# Side-chain swaps in a nanobody against an actinomycete ester cyclase

The starting design was a 115-residue nanobody (VHH) modelled against an ester cyclase from Actinomycetes. All structures and binding effects here are model predictions, and experiments might show otherwise.

Target sequence: MRGDASVQDANKALARYWFDEGWTRGNVGVADRVFAPGFLLDGEPVGPEGPRRSVRRRHAAFAGLTVEVGLQIAEGPWVATWFTTRATHVGEFAGIAPTGRTVTSEGVQLWRVEDGLVVEDRNVFDLWKVLSQLGATNRNG

Starting nanobody: QLQLVESGGGLVQAGGSMRLSCAASRNIRGYLIGWHRQAPGKQRELVAKINNRVTGYADSVKGRFTISRDNTKNTVYLQMNSLKVEDTAVYYCAAVHRQTFKLYWGQGTQVTVSS

A model of the two together, with the target as the first chain:
Amino acid sequence: MRGDASVQDANKALARYWFDEGWTRGNVGVADRVFAPGFLLDGEPVGPEGPRRSVRRRHAAFAGLTVEVGLQIAEGPWVATWFTTRATHVGEFAGIAPTGRTVTSEGVQLWRVEDGLVVEDRNVFDLWKVLSQLGATNRNG
Amino acid sequence: QLQLVESGGGLVQAGGSMRLSCAASRNIRGYLIGWHRQAPGKQRELVAKINNRVTGYADSVKGRFTISRDNTKNTVYLQMNSLKVEDTAVYYCAAVHRQTFKLYWGQGTQVTVSS
């Protein structure tokens, strides 16, 4: 069994792996190796299919999506990852027809990891910032 | 389909207070909620947002406005204190689903702050 620092490093690496392979590259097939069958998203038992759906929806609306991992903090089974994103709006999103705009966003993803699989995700993502950049909140009426 | 209905607007003197309500037609679990406003001739702006119990505010309203929600009534509130003439606008409630990204708007309620 690896020590606490090794487990924390492994948990940070797991988060980077999902941001790189899942989010940036769109390789949704890896979700079964990242997320537990009973995976909870904000308390909702969605399993690996939840993250797969999220990635598919994002890539359908946004081209060239990249997710950059910034600060990571880990303690016990928990890992928090501060991240930023960049993408071009090329498909319908939130009822908004493609705008061609480049949008940026940021968030924090808090994961609980057990036996090398993510069992819980609690996240804060600035969706209103994305919508504002797309003009959804700036229009007259 | 989610419907949002704002109420509580009207005329208020500068320095006064007002509470807006946004009633949702169904459970708002899974939605990010925001209050936006649009003054005449200006772009609509987000003034307050709530994700569960985490709130955020535009700088122009920090310390004066408070957003809250009552999940048992499917209702979100905007408490506006120390109102200024510059707060005069139509106020809109908006909801976006966290996973589907569907965005819904209310019809708006007028807030007029007189000096």

Residues are numbered sequentially along each chain, not by an antibody scheme.

The nanobody used its framework as well as its CDR loops. Its His36, Leu46, Lys49, Ala94, Val96 and Leu103 gathered around the target's helical Trp128, while Phe101 in CDR3 lay against target Arg57, Phe93, Ala94 and Leu127. Binder Arg29, Lys49 and Arg98 formed salt bridges with target Glu44, Asp126 and Asp42, respectively, and framework residues met the target loop carrying Thr137, Asn138 and Asn140.

Each mutant was made from the incumbent, the best design up to that point, and compared with it.

## Phe101His

Phe101His raised the binder's predicted affinity. Histidine rested against the same target residues as phenylalanine had: Arg57, Phe93, Ala94 and Leu127. A smaller, more polar ring may suit a site that mixes charge with hydrophobic surface, but the contacts did not explain the gain. This mutant became the incumbent.

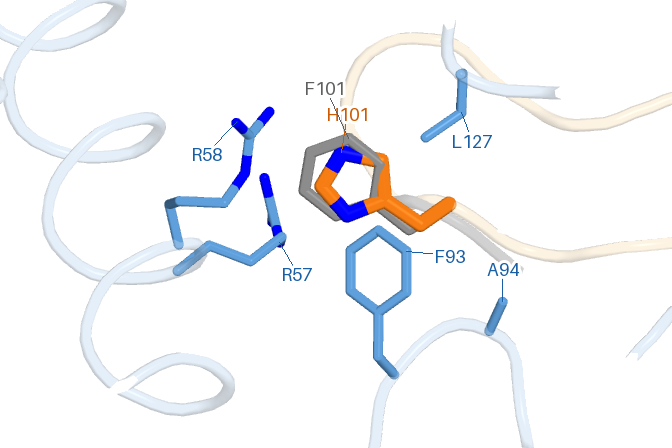
Phe101His beside target Arg57, Arg58, Phe93, Ala94 and Leu127, with the old side chain gray, the new one orange and the target's residues blue. The close-ups each come from a single predicted structure, whose polar contacts are dashed; the text goes by what most predictions agree on, which may be fewer bonds.

## His101Met

His101Met destabilized the modelled complex. Methionine still reached target Arg57, Phe93 and Leu127 but lost target Ala94. A flexible chain may fill this site less well than a flat ring. His101 stayed.

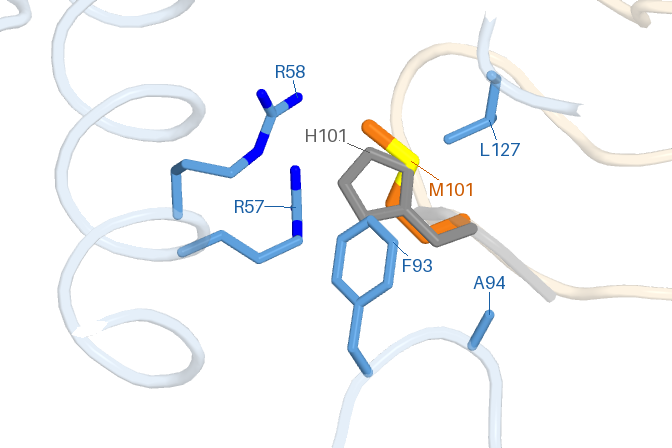
His101Met among target Arg57, Arg58, Phe93, Ala94 and Leu127.

## Ile33Gly/Asn51Ser

With Ile33Gly/Asn51Ser introduced, the predicted verdict was impaired binding. In CDR1, Ile33 had only grazed target Trp128, and glycine made a backbone hydrogen bond to it. In CDR2, Asn51 had hydrogen-bonded to the backbone of target Asn123, whereas the shorter serine found no lasting partner. Binder His101 also came away from target Arg57. The lost CDR2 bond was a plausible cost, though neither swap was tested alone.

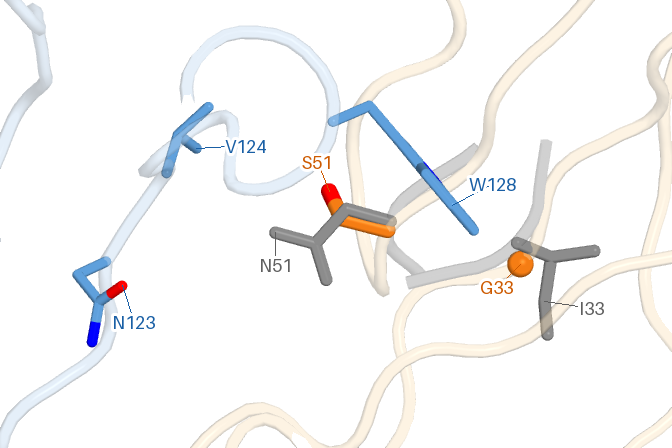
Ile33Gly/Asn51Ser with target Asn123, Val124 and Trp128.

## Gln99Met

The Gln99Met mutant showed reduced binding in the prediction. Gln99, in CDR3, had leaned on target Leu41 and made a backbone hydrogen bond to target Arg57. Methionine kept Leu41 and added target Val46 and Gly50, but the hydrogen bond disappeared, as did the contact between binder His101 and target Ala94. The extra nonpolar packing apparently did not repay those losses.

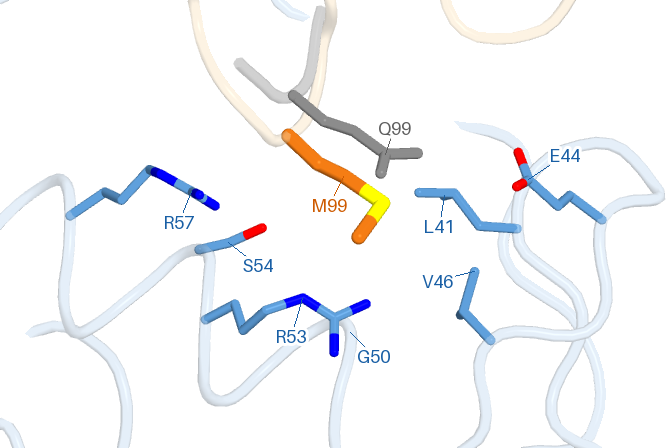
Gln99Met near target Leu41, Val46, Gly50 and Arg57.

## Lys49Tyr/His101Ile

Placed in the incumbent, Lys49Tyr/His101Ile shifted computed binding sharply for the worse. Tyrosine at CDR2 position 49 still lay against target Trp128 but, being uncharged, could not replace lysine's salt bridge to target Asp126. Ile101 retained all of histidine's partners. The missing charge pair was therefore the more visible suspect, although losing the ring at 101 may also have mattered.

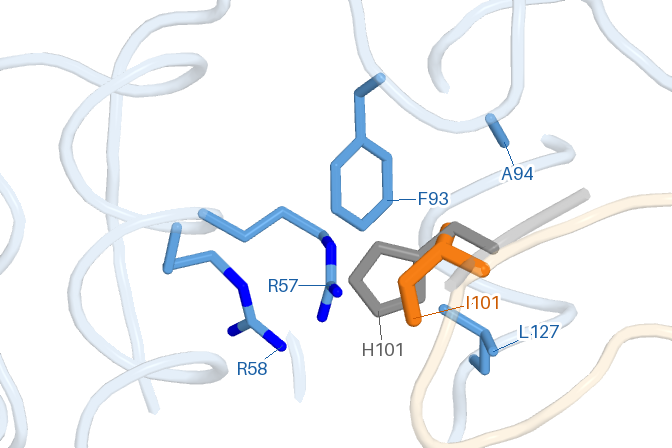
The His101Ile swap with target Arg57, Arg58, Phe93, Ala94 and Leu127.

## Ile33Tyr/Arg98His

In predicted binding, the Ile33Tyr/Arg98His mutant was severely impaired. In the incumbent, CDR3's Arg98 paired with target Asp42 and hydrogen-bonded to both the side chain and backbone of target Asn123. Histidine, shorter and mostly neutral, only brushed target Asp42 and Leu127, and binder His101 lost target Arg57. Tyr33 gained a backbone hydrogen bond to target Trp128, as glycine had. The lost polar network seemed the likelier cause, but the two swaps were not separated.

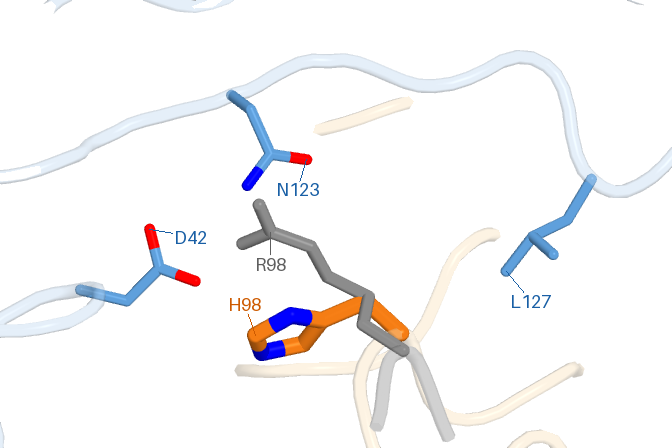
The Arg98His swap with target Asp42, Asn123 and Leu127.

## His101Pro/Leu103Asn

His101Pro/Leu103Asn greatly lowered the expected affinity. The mutant could not be placed reliably on the target, so its contacts were unknown. Proline restricts the backbone and may have distorted CDR3, while asparagine put a polar amide where Leu103 had covered target Trp128. Either could have been costly.

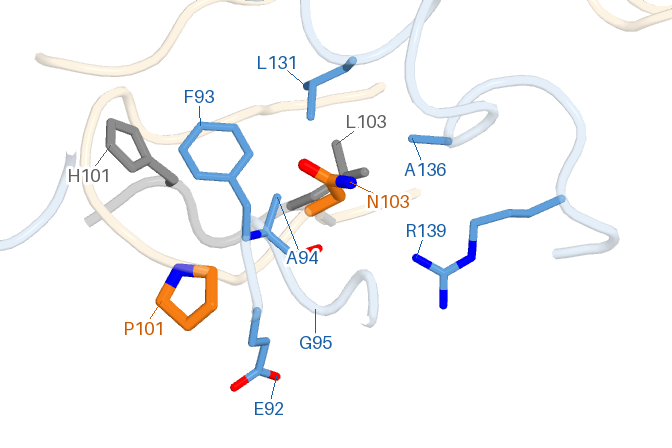
His101Pro/Leu103Asn laid onto the incumbent's pose, near target Phe93, Ala94, Leu131 and Ala136.

## Gly34Leu/Ala94Gly

The outcome of Gly34Leu/Ala94Gly was a much less stable modelled complex. Binder Ala94, at the base of CDR3, had packed against target Trp128, and glycine there held no steady contact. In CDR1, Gly34 had lightly touched the same tryptophan, whereas leucine skimmed the target's Ala94 and Leu131. The nanobody as a whole sat differently, suggesting that added bulk, lost packing or both had upset the fit around Trp128.

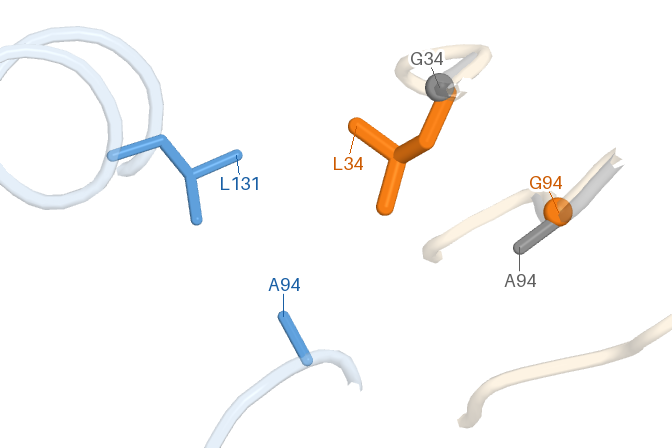
Gly34Leu/Ala94Gly with the old binder laid onto the new pose, beside the target's Ala94 and Leu131.

## Arg98Tyr/Leu103Glu

For Arg98Tyr/Leu103Glu, the computed verdict was a large loss of binding. No trustworthy pose emerged, so any explanation rested on the old contacts. Tyrosine removed the positive charge that had paired with target Asp42, and glutamate brought a negative charge to a position that had lain against target Trp128. Burying an unpaired charge is generally expensive.

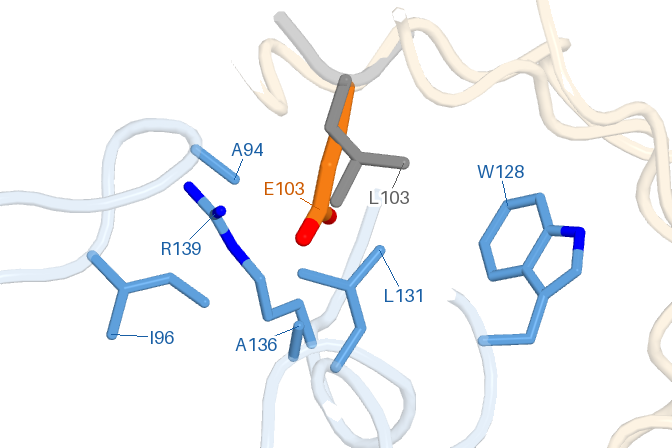
The Leu103Glu swap laid onto the incumbent's pose, near target Trp128, Leu131, Ala136 and Arg139.

## Arg98Trp

The Arg98Trp mutant showed greatly reduced predicted binding. Tryptophan settled against target Leu41, giving up the salt bridge to target Asp42 and the hydrogen bonds to target Asn123. Binder His101 again lost target Arg57. As a single swap, this tied the damage to position 98 and suggested that a bulky aromatic was a poor match for these polar partners.

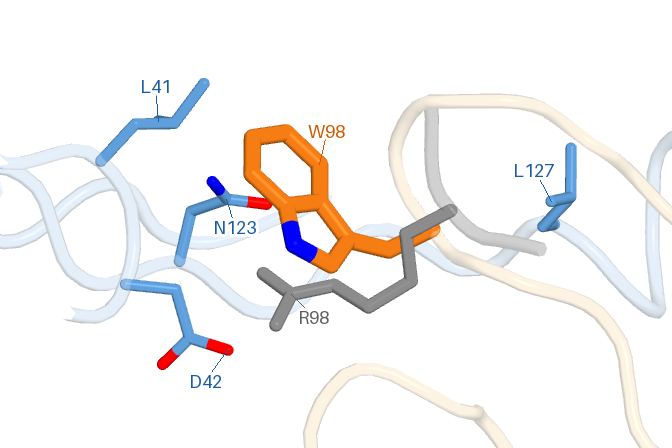
Arg98Trp with target Leu41, Asp42, Asn123 and Leu127.

## Arg98Thr/Gln99Pro

In the incumbent, Arg98Thr/Gln99Pro caused a large unfavorable shift in modelled binding. Its placement on the target was too uncertain to read contacts from. Threonine lacks arginine's reach and charge, and proline may have bent the loop where Gln99 had made its backbone hydrogen bond to target Arg57. The incumbent still carried only Phe101His.

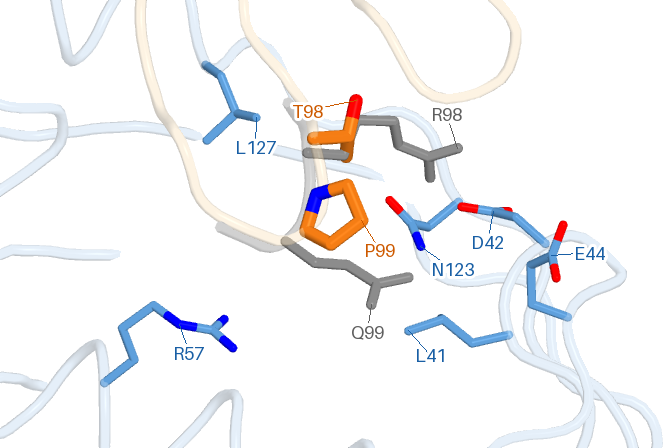
Arg98Thr/Gln99Pro with target Leu41, Asp42, Arg57 and Asn123.

## Gln99Asp/His101Tyr

In terms of predicted binding, Gln99Asp/His101Tyr was an improvement. Asp99 gave up glutamine's contact with target Leu41 but kept the backbone hydrogen bond to target Arg57, and added salt bridges to target Arg53 and Arg57 and a hydrogen bond to target Ser54. Tyr101 held on to target Arg57, Phe93 and Leu127, lost target Ala94, and hydrogen-bonded to target Arg58.

A carboxylate and a hydroxyl-bearing ring both plausibly suited this arginine-rich stretch, and neither could be given sole credit. Although binder Arg98 lost its hydrogen bonds to target Asn123, the mutant became the incumbent, carrying both swaps forward.

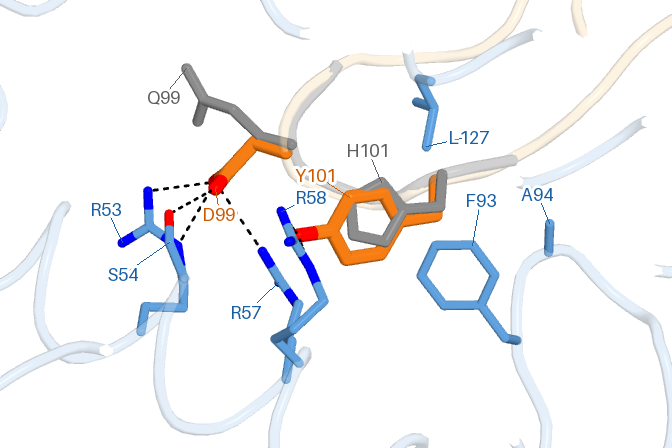
Gln99Asp/His101Tyr with target Arg53, Ser54, Arg57, Arg58, Phe93 and Leu127.

## Val96Trp

Val96Trp lowered predicted affinity steeply. Val96, in CDR3, had nestled against Leu127, Trp128 and Leu131 on a target helix. The mutant gave no dependable pose, but a reasonable inference was that an indole ring could not fit the space valine had filled.

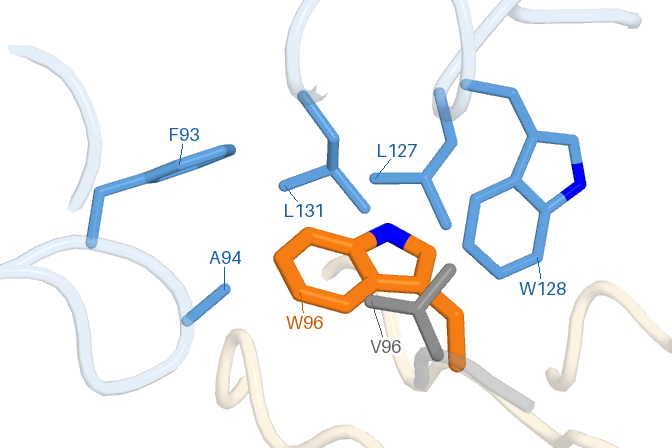
Val96Trp with target Phe93, Ala94, Leu127, Trp128 and Leu131.

## Arg98Thr

Arg98Thr destabilized the computed complex. Arginine had packed against target Asp42 and formed a salt bridge with it, while threonine made only glancing contact with target Leu127. Binder Leu32 gained packing against target Trp128. Losing the charge pair may have contributed, as may threonine's branching next to the backbone, which limits the shapes a loop can take.

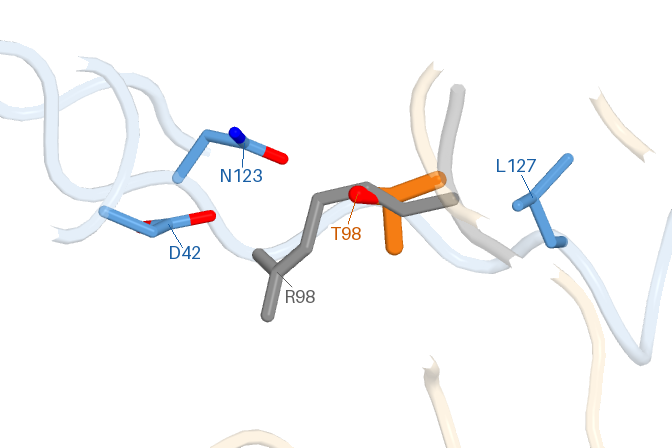
Arg98Thr with target Asp42, Asn123 and Leu127.

## Leu32Tyr/Leu103Tyr

Once Leu32Tyr/Leu103Tyr was introduced, the prediction was for much weaker binding. In CDR1, Tyr32 pressed on target Leu127, which leucine had scarcely reached. Tyr103 left target Trp128 and Leu131 for target Ala94 and Gly95. Binder Asn51 also lost its bond to the backbone of target Asn123, and the binder's Arg53 came close to the like-charged target Arg122. The larger rings may have nudged the interface out of register, though their separate shares were unknown.

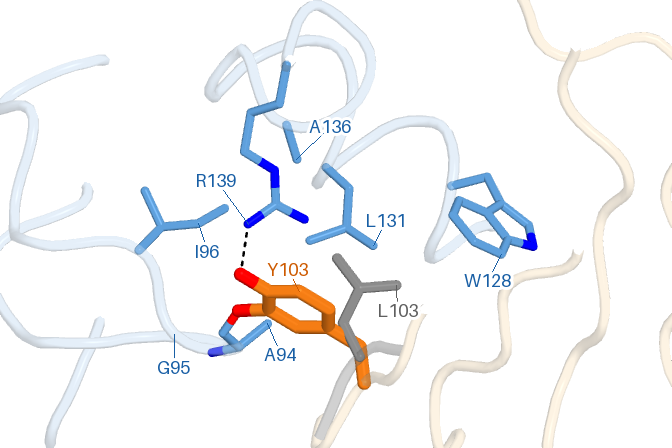
The Leu103Tyr swap with target Ala94, Gly95, Trp128 and Leu131.

## Asn52Tyr

The Asn52Tyr mutant showed essentially unchanged predicted binding. Asn52, in CDR2, had hardly met target Asp42. Tyrosine hydrogen-bonded to that residue and packed against both it and target Arg122. The added contacts did not explain the flat result, and the swap was not kept at this point.

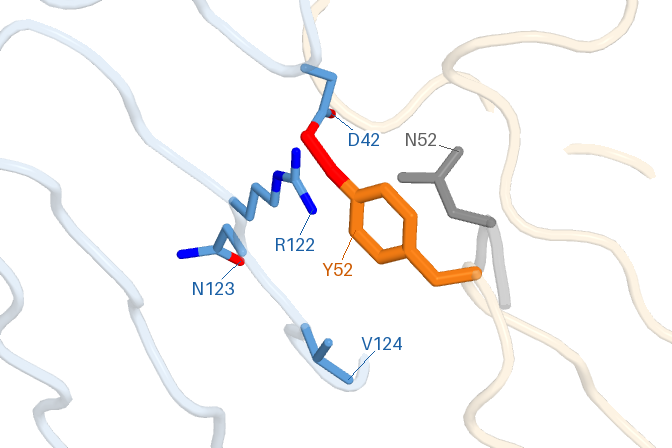
Asn52Tyr with target Asp42, Arg122, Asn123 and Val124.

## Arg98Ser

Placed in the incumbent, Arg98Ser left modelled binding about where it was. Like threonine, serine gave up the salt bridge to target Asp42 and only grazed target Leu127. The bridge therefore seemed dispensable in this background, and threonine's penalty may have owed more to its branched shape, although the contacts did not distinguish the two. Arg98 stayed.

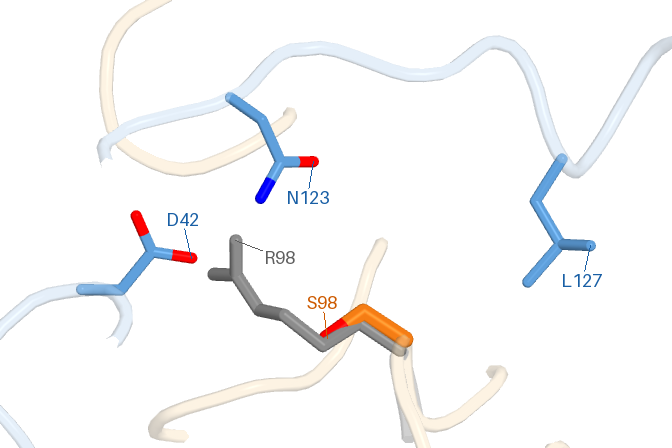
Arg98Ser with target Asp42, Asn123 and Leu127.

## Leu32Asn/Asn52Tyr

As for computed binding, the Leu32Asn/Asn52Tyr mutant was improved. Asn32, like leucine before it, only skirted target Phe125, Leu127 and Trp128. Tyr52 again engaged target Asp42 and Arg122, but now also packed against target Asn123 and Val124 and hydrogen-bonded to the Asn123 backbone. Binder Asn51 gained contact with target Val124, and binder Asp99 with target Leu41.

Since Asn52Tyr alone had made little difference, Leu32Asn appeared to help indirectly, perhaps by letting CDR2 settle along the target strand. It was not tested without Tyr52. Both swaps were kept.

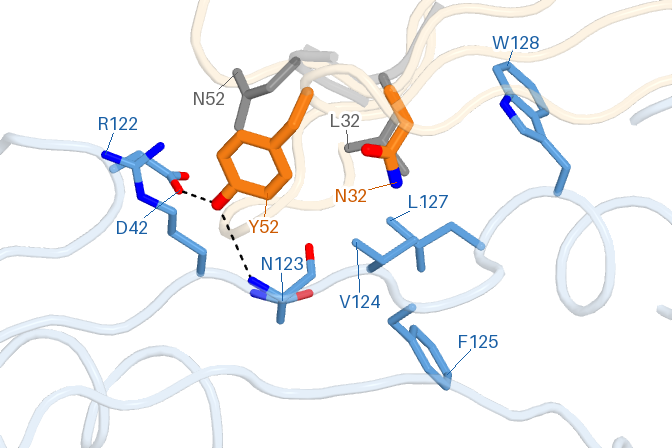
Leu32Asn/Asn52Tyr with target Asp42, Arg122, Asn123, Val124, Phe125, Leu127 and Trp128.

## The overall best design

The best design carried Leu32Asn/Asn52Tyr/Gln99Asp/Phe101Tyr. It was predicted to bind far better than the start, with a confidently modelled interface.

Final nanobody: QLQLVESGGGLVQAGGSMRLSCAASRNIRGYNIGWHRQAPGKQRELVAKINYRVTGYADSVKGRFTISRDNTKNTVYLQMNSLKVEDTAVYYCAAVHRDTYKLYWGQGTQVTVSS

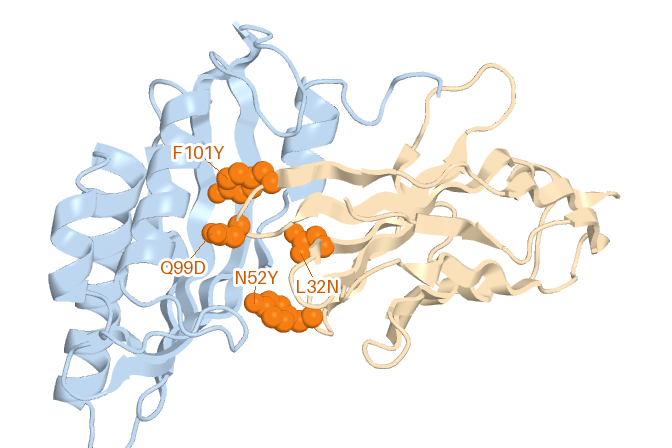
The whole final complex, with the target pale blue, the binder pale orange and the side chains that differ from the start as orange spheres.

## What this target wants from a binder

The predictions favored a snug, largely hydrophobic cradle for target Trp128, built from binder His36, Leu46, Ala94, Val96 and Leu103, with Lys49 alongside to pair with target Asp126. Facing the target's Arg57 and Arg58, they favored an acidic residue at binder position 99 together with a polar aromatic ring at 101. Along the target strand from Arg122 to Val124, they favored binder Asn51 and Tyr52, both able to hydrogen-bond to its backbone, with the tyrosine paying off in the company of Asn32.

At binder position 98, arginine was the safe choice in the models and serine was tolerated where tried, while threonine fared worse and tryptophan far worse. The predictions also argued against tryptophan at 96 and methionine at 99 or 101. On the less direct evidence of paired swaps, they disfavored proline in CDR3, replacing Lys49 or Leu103, and reshaping the small binder residues at 34 and 94.